# Side-chain substitutions in a minibinder against 7-cyano-7-deazaguanine synthase

The target was 7-cyano-7-deazaguanine synthase from Campylobacterales.

Target sequence: MDNDFKVKTALLLSGGIESTILAYEYKPDIAITIDYGQASANSEIKASKYICNKLNINHIILDVNILKYFNKKIEEWIPYRNQYLLTLATMILAEYEISELLIGTISTDKIHPDGSIEFIESFNNLLQIEKPRIKVIAPLIMLTSDELLEKTNIPLNLLSIAHSCTESNFPCNKCKSCQKYYNFFYKYKKNLGYTNGK

Starting binder: MLSDEEKEKLLKKVAREFMKKVEGKELTSEELREIFLKMLKEEFGTDNVEVSIESLNGGHLVKGWVGDVPVAVYYDEDFNVELLTD

Predicted structure:
């Protein structure tokens, strides 16, 4: 049953391309950034803080370094990561009257099972069992990176701050995420030049 | 502390002086990074600086931080400079 409360949205903000675009385009009421021990944690937090300050978004930062408990170094894929992050985010958000939690999943993220539509639907089914106060929404899930590039109006001053490197707090310029970022940035900047028609 | 305007002015100064210092020289990305890093340290008066430069299609994107101040500067192939954090 609806009430007089204003519908509120939150964003899982990593400071990467997609989550930064969502912050700009959707202007969520709350953004959550999670330090779970990833190598890029400090730069994700710095980028996310800058984005939230620029856009006047209430920002929650969680420090929950789980990776220190692993016996082996984590490579590029961390098992159950999205389940973990979404559970943490929704648990914290339960007191904030948030109806929707936005995530930056795009169509090409299905290389990982937890980037699929089926995963999001299954996670929402779990949430519905307890309190259907929060629904996870992936607004970009049907879009490729190129399609997102064509649709977004993100200003360069925000896109340039995004941090995508997964290997360090500083763009290593060698990992897949750095490559994805630079390809997106250069294509987007080129399209802006064409849009200006001059 | 420095205002946002003062930070922008310092970064614009570094961005323009960098172009003059490296224009016409064949330098590796690491050499360019070291020059930019040194100039930021000197102009802002701090060693708390991180910089990377990535080069693509004749352009250069400089990204980093001076403390909590973001650095994002683009140089096109025609030596035009753009401060992206404006």
């Amino acid at each position: 049953m609806d009430n007089d409360f204003k519908v509120k949205t939150a964003l899982l903000l990593s400071g990467g391309i997609e989550s930064t675009i969502l912050a700009y385009e959707y202007k969520p009421d709350i953004a959550i950034t999670i330090d779970y021990g990833q190598a890029s944690a400090n730069s994700e937090i710095k980028a996310s803080k800058y984005i939230c300050n620029k856009l006047n978004i209430n920002h929650i930062i969680l420090d929950v370094n789980i990776l220190k408990y692993f016996n082996k170094k984590i490579e590029e894929w961390i098992p159950y990561r999205n389940q973990y992050l979404l559970t943490l985010a929704t648990m914290i958000l339960a007191e904030y009257e948030i109806s929707e939690l936005l995530i930056g999943t795009i169509s090409t993220d299905k290389i990982h099972p937890d980037g699929s539509i089926e995963f999001i639907e299954s996670f929402n089914n779990l949430l519905q069992i307890e309190k259907p106060r929060i629904k996870v929404i992936a607004p970009l899930i049907m879009l490729t990176s190129d399609e997102l590039l064509e649709k977004t109006n993100i200003p360069l001053n925000l896109l340039s701050i995004a941090h995508s490197c997964t290997e360090s707090n500083f763009p290593c310029n060698k990992c897949k995420s750095c490559q994805k970022y630079y390809n997106f940035f250069y294509k987007y900047k080129k399209n802006l030049g064409y849009t200006n028609g001059k | 502390m420095l205002s946002d305007e003062e930070k922008e002015k310092l970064l614009k100064k570094v961005a323009r002086e960098f172009m003059k210092k490296v224009e016409g020289k064949e330098l590796t990305s690491e050499e360019l990074r070291e020059i930019f890093l040194k100039m930021l340290k000197e102009e802002f008066g701090t060693d708390n600086v991180e910089v990377s430069i990535e080069s693509l299609n004749g352009g250069h994107l400089v990204k980093g931080w001076v403390g909590d101040v973001p650095v994002a500067v683009y140089y096109d192939e025609d030596f035009n400079v753009e401060l992206l954090t404006d």

All structures and outcomes here were computed, and none was measured in an assay.

1. The predicted affinity of the S55A/P70M/L84A variant came out behind that of the incumbent, the best design so far and at this point the starting binder. In a binder loop, L84 had rested against target L156, S160 and F185, which the small alanine only grazed. M70 kept the proline's contacts with target Y50 and I161, A55 gained a backbone hydrogen bond to target N173, and the pose shifted. Lost hydrophobic packing at position 84 was a plausible cause, though no substitution was tested alone.

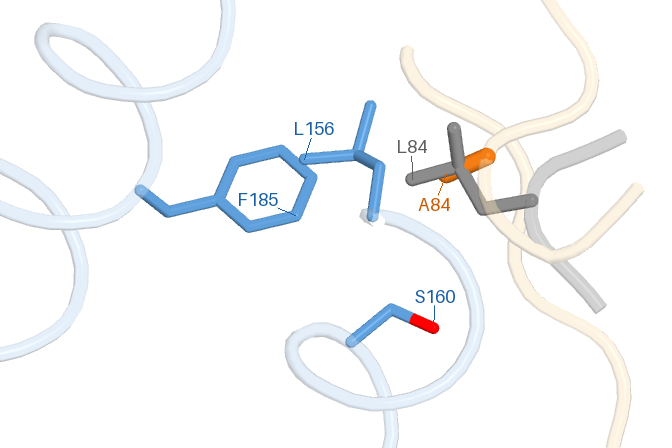
L84A near target L156, S160 and F185, with the old side chain in gray, the new one in orange and target residues in blue. These views use one predicted model apiece and draw its polar contacts as dashes; the discussion ignores those that don't recur across predictions.

2. Following R33Y, V51I and W65N, predicted binding was reduced, and the incumbent stayed. On the binder's second strand, W65 had lain against target K46, A47 and I161, whereas asparagine made no lasting contact. A broad indole ring can cover nonpolar surface, including the stem of a lysine, that a short amide cannot reach. This was the likeliest loss, since position 33 stayed off the interface and position 51 only brushed target F170 with either side chain.

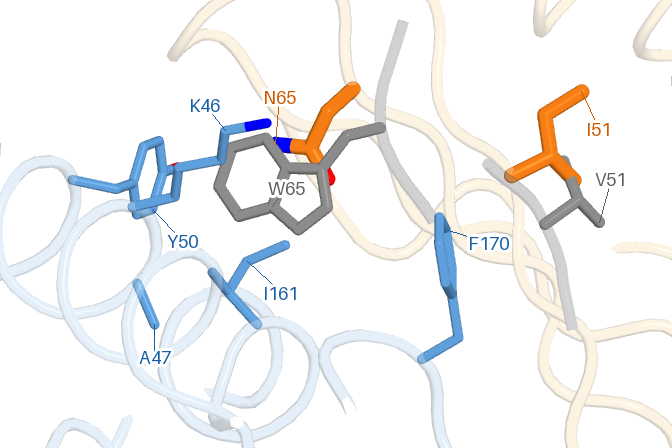
W65N and V51I with target K46, A47, Y50, I161 and F170.

3. Once S55D, P70I and L84S were introduced, the design became a far weaker binder in the prediction and was set aside. D55 hydrogen-bonded to target N173, and I70 preserved the packing against target Y50 and I161. S84 formed a hydrogen bond to target S160 but gave up the leucine's nonpolar contacts. New polar bonds must repay the cost of shedding water, and these apparently did not make up for what was lost.

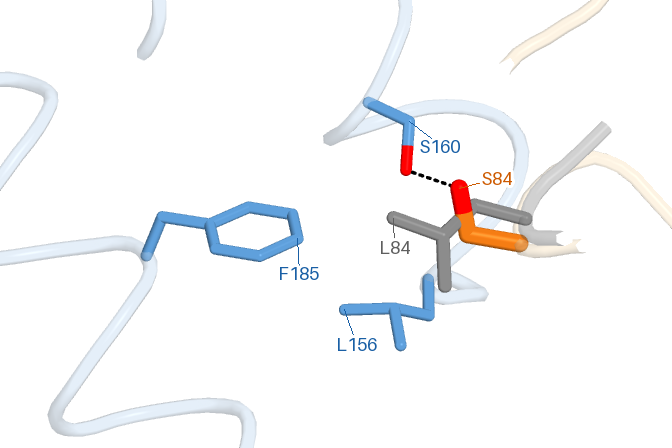
L84S with target L156, S160 and F185.

4. Against the target, the E50Q variant was predicted to perform on par with the incumbent and was not adopted. On the binder's first strand, both glutamate and glutamine only skimmed target N169 and F170, with glutamine also brushing K46. The charge seemed to matter little in this pose.

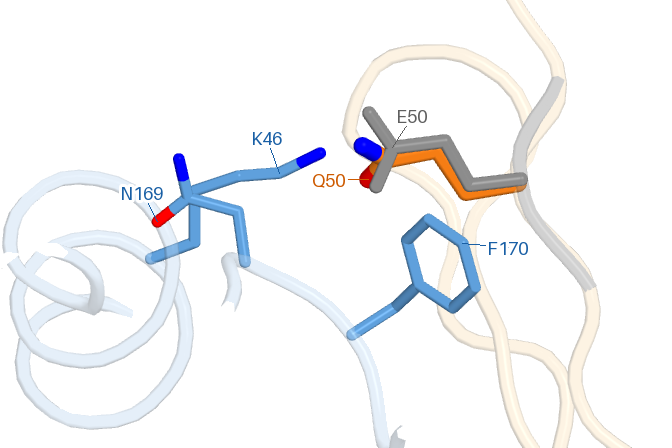
E50Q with target K46, N169 and F170.

5. In this binder, K63H, E82I and L84F sharply reduced predicted binding, and the incumbent remained. The variant could not be placed reliably on the target, so only the old contacts could be read. Binder K63 had hydrogen-bonded to target Y181 and the backbone of S160 and A162, while binder E82 had formed a salt bridge with target K189. Histidine lacks lysine's reach, isoleucine has no charge, and phenylalanine might have crowded the leucine's site. Any of these could have contributed.

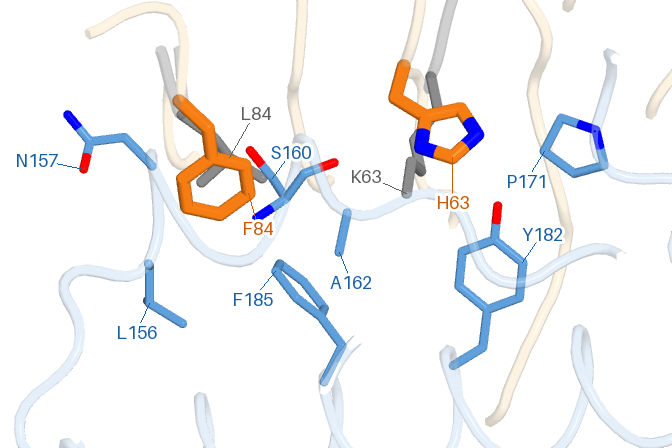
L84F and K63H with target residues including L156, S160, A162 and F185.

6. With E54Y, predicted binding came out far stronger, and this variant became the incumbent. On the first strand, the glutamate had lain against target N173 and Y182, with a backbone hydrogen bond to Y186. The tyrosine settled against target P171, C178 and Y181 and hydrogen-bonded to the backbone of S164 and C165 in a target loop. The site appeared to suit a ring with a polar tip, able to bury nonpolar surface while satisfying backbone groups. Elsewhere, binder E8 gained a salt bridge with target K54 and binder S55 a backbone hydrogen bond to N173, although binder K63 lost its bond to Y181.

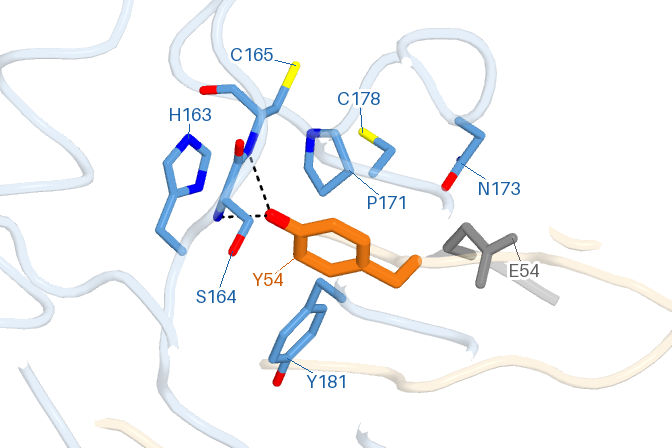
E54Y, with the old binder laid onto the new pose, among target H163, S164, C165, P171, N173, C178 and Y181.

7. The modelled affinity of the I53L/L56V/A72P variant fell behind the incumbent's, and it was dropped. L53 kept the backbone hydrogen bond to target N173, while V56 still touched target Y182 but lost the backbone bond to it. P72 pressed against target S160 and I161, yet neighboring contacts from binder L84 and T85 were lost. Proline has no amide hydrogen for strand pairing, so it may have distorted the binder's third strand.

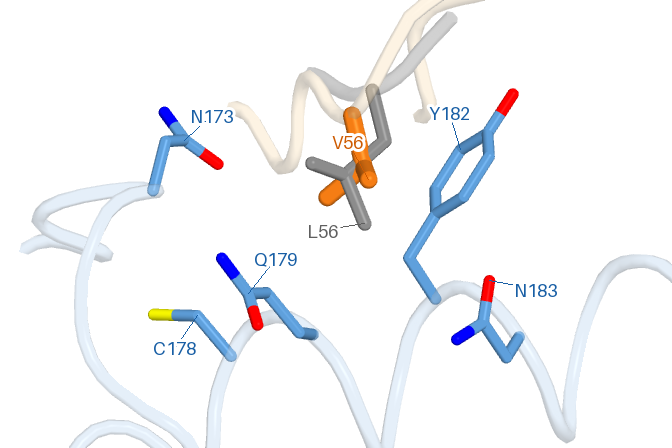
L56V with target N173, C178, Q179, Y182 and N183.

8. Following E8Q, H60M and L84V, computed binding was greatly reduced, so the incumbent held. Q8, in the binder's first helix, lost the salt bridge with target K54. V84 touched target L156 and F185 but no longer S160, and position 60 stayed marginal. Binder Y54 also lost its hydrogen bonds to target S164 and C165, suggesting that distant substitutions could unseat this anchor.

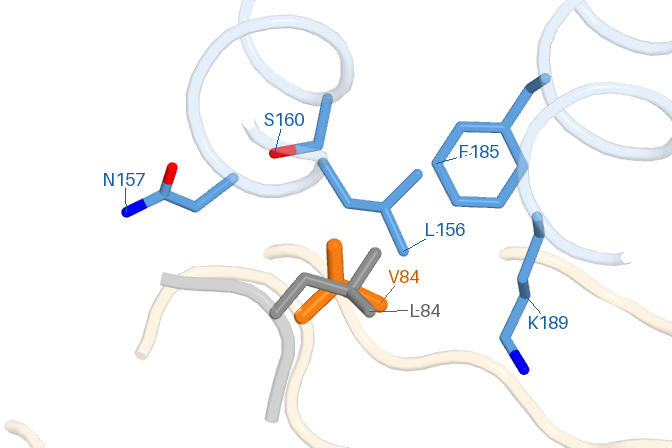
L84V with target L156, N157, S160, F185 and K189.

9. With E50G, I53T and L61F in place, the design became a weaker predicted binder and was not kept. Glycine removed a salt bridge that E50 made with target K46 in the incumbent, while T53 retained the backbone bond to target N173. On the second strand, L61 had fitted against target S160, Y181 and F185, but the larger phenylalanine met Y182, F185 and Y186 instead. The pose shifted, and binder Y54 lost its hold on target S164, C165 and P171. The added bulk may have displaced the binder, though the other substitutions could have shared the blame.

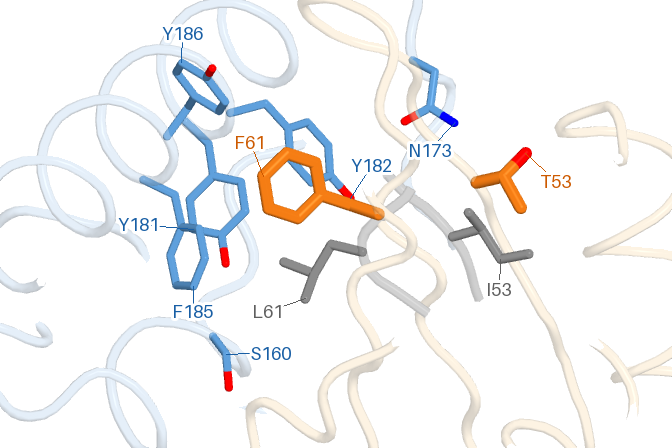
L61F and I53T with target S160, N173, Y181, Y182, F185 and Y186.

10. The V66R variant performed on par with the incumbent in the prediction and did not replace it. Although position 66 adjoined W65 on the second strand, neither valine nor arginine made lasting contact with the target. Successive side chains on a strand point to opposite faces, which probably explained the tolerance.

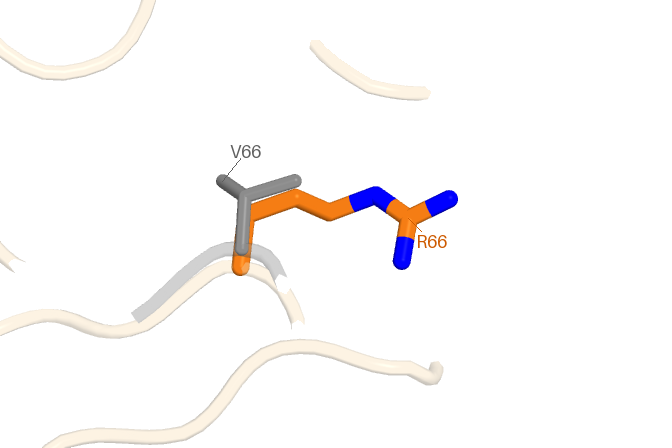
V66R, with no target residue close enough to be drawn.

11. Together, E8L, I53L and L61M reduced predicted binding, and the incumbent stood. M61 reproduced the leucine's contacts with target S160, Y181 and F185, and L53 kept the backbone bond to N173. The clearest loss was the salt bridge from binder position 8 to target K54, which leucine could not form. That suggested a role for the acid, although I53L had also appeared in an earlier losing variant.

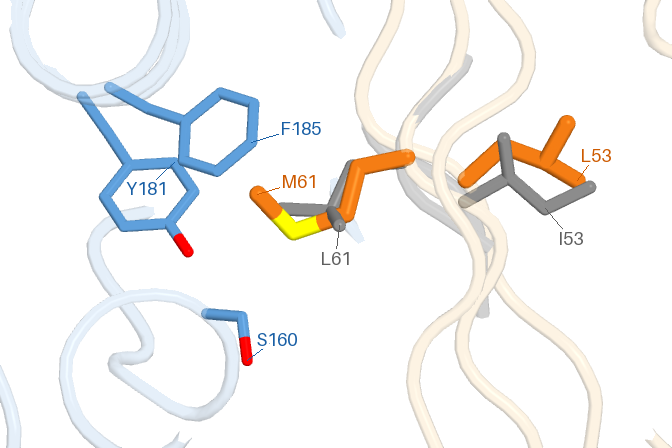
L61M and I53L with target S160, Y181 and F185.

12. With I53V, L56G and G67Q, computed binding came out about equal to the incumbent's, and nothing was carried forward. Glycine gave up the packing and backbone bond that L56 had made with target Y182, but binder N57 took up a backbone bond to that residue, and binder K63 regained its bond to target Y181. Those gains may have offset the loss. V53 kept the bond to target N173, and loop position 67 remained at the fringe of target K46.

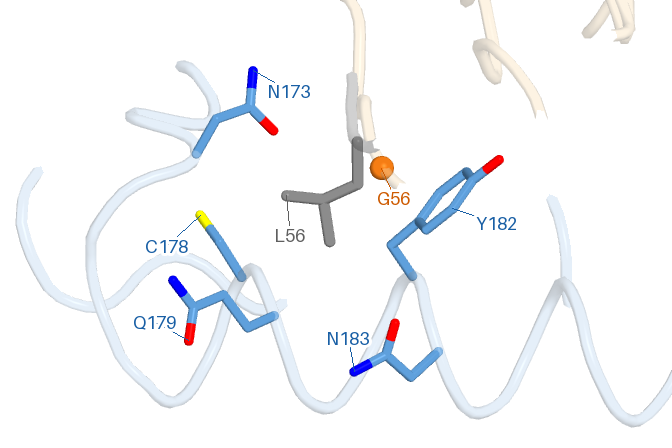
L56G with target N173, C178, Q179, Y182 and N183.

13. The predicted affinity of the I53W variant came out behind the incumbent's, and it was discarded. Position 53 bonded to target N173 through its backbone both before and after, so the tryptophan added no contact. The pose nevertheless shifted, breaking the salt bridges from binder E8 and E50 and the bond from binder Y54 to target S164. The large ring may have disturbed the binder's own packing and moved the strand carrying Y54.

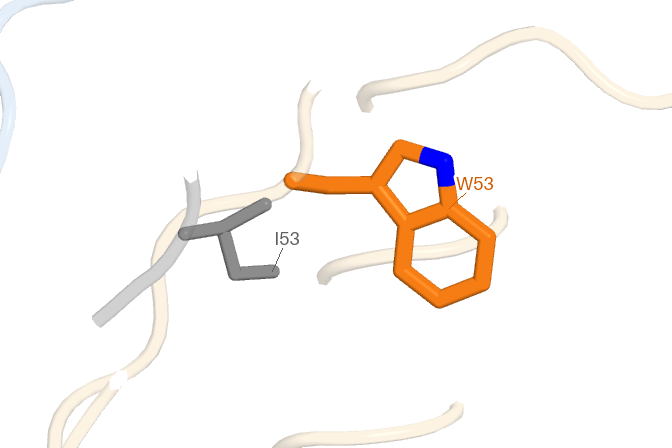
I53W, with no target residue close enough to be drawn.

14. Following Y54F, modelled binding was reduced, and the tyrosine was retained. Removing only the hydroxyl eliminated the hydrogen bonds to the backbone of target S164 and C165. The ring also left P171, C178 and Y181 for target N173, Y182 and Y186, close to where the original glutamate had lain, and binder E8 lost its salt bridge. The hydroxyl therefore seemed to hold the ring in its favored site.

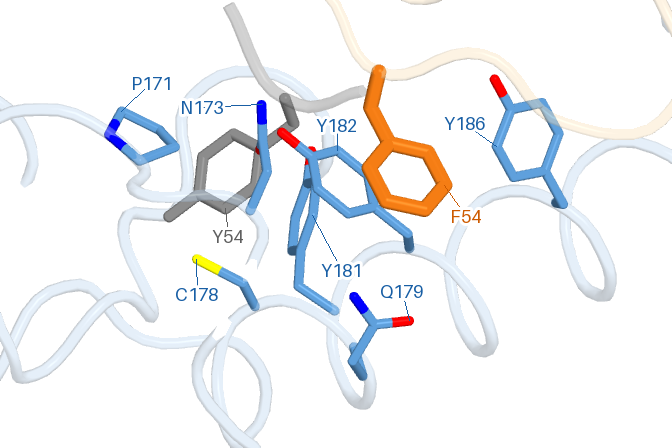
Y54F with target P171, N173, C178, Q179, Y181, Y182 and Y186.

15. Once L56G, G67Q and Y74F were introduced, the design became a tighter predicted binder and took over as the incumbent. On the third strand, F74 lost the tyrosine's hydrogen bond to target Y182, kept its packing against Y182, F185 and K189, and added Y186. This largely aromatic helical surface plausibly suited a plain ring. G56 and Q67 barely engaged the target, and the bonds from binder N57 and K63 appeared as in variant 12. That variant had come out even with I53V in place of Y74F, which pointed to Y74F without isolating it, since I53V might have masked a benefit from the shared pair.

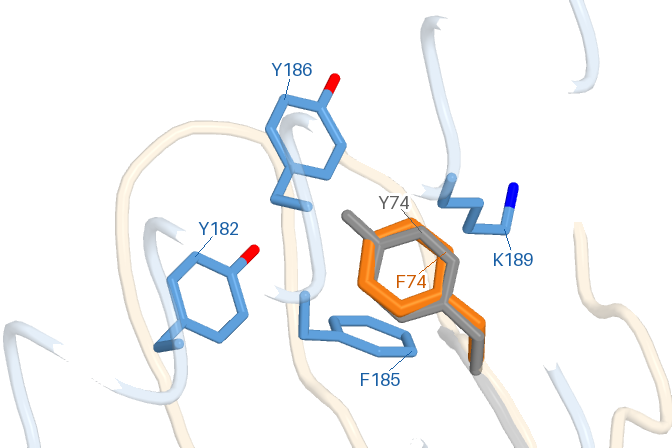
Y74F with target Y182, F185, Y186 and K189.

The best design overall carried E54Y, L56G, G67Q and Y74F, and was predicted to bind far better than the starting binder.

Final binder: MLSDEEKEKLLKKVAREFMKKVEGKELTSEELREIFLKMLKEEFGTDNVEVSIYSGNGGHLVKGWVQDVPVAVFYDEDFNVELLTD

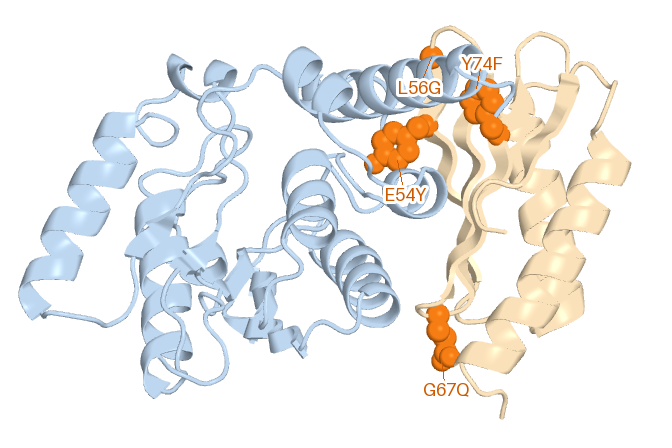
The whole final complex, with the target in pale blue, the binder in pale orange and the side chains that differ from the start as orange spheres.

The predictions favored, above all, tyrosine at binder position 54, with its ring against target P171, C178 and Y181 and its hydroxyl within reach of the S164 and C165 backbone. Neither glutamate nor phenylalanine matched it. Alongside it, the backbone of binder residues 53 and 55 bonded to target N173.

On evidence from combined substitutions, the predictions also favored nonpolar cover for the target's helices: phenylalanine at binder position 74 against Y182, F185 and Y186, leucines at 61 and 84 against S160 and F185, and tryptophan at 65 against K46. The preferred polar residues were binder K63, reaching the backbone of target S160 and A162, and binder E8 and E82, paired with target K54 and K189.

The predictions argued against a bulky ring at binder position 53 and against removing the Y54 hydroxyl. Less certainly, they disfavored replacing L84, shrinking W65, enlarging L61, neutralizing E8 or placing proline at position 72. A new contact often failed to help when the variant also gave up established ones.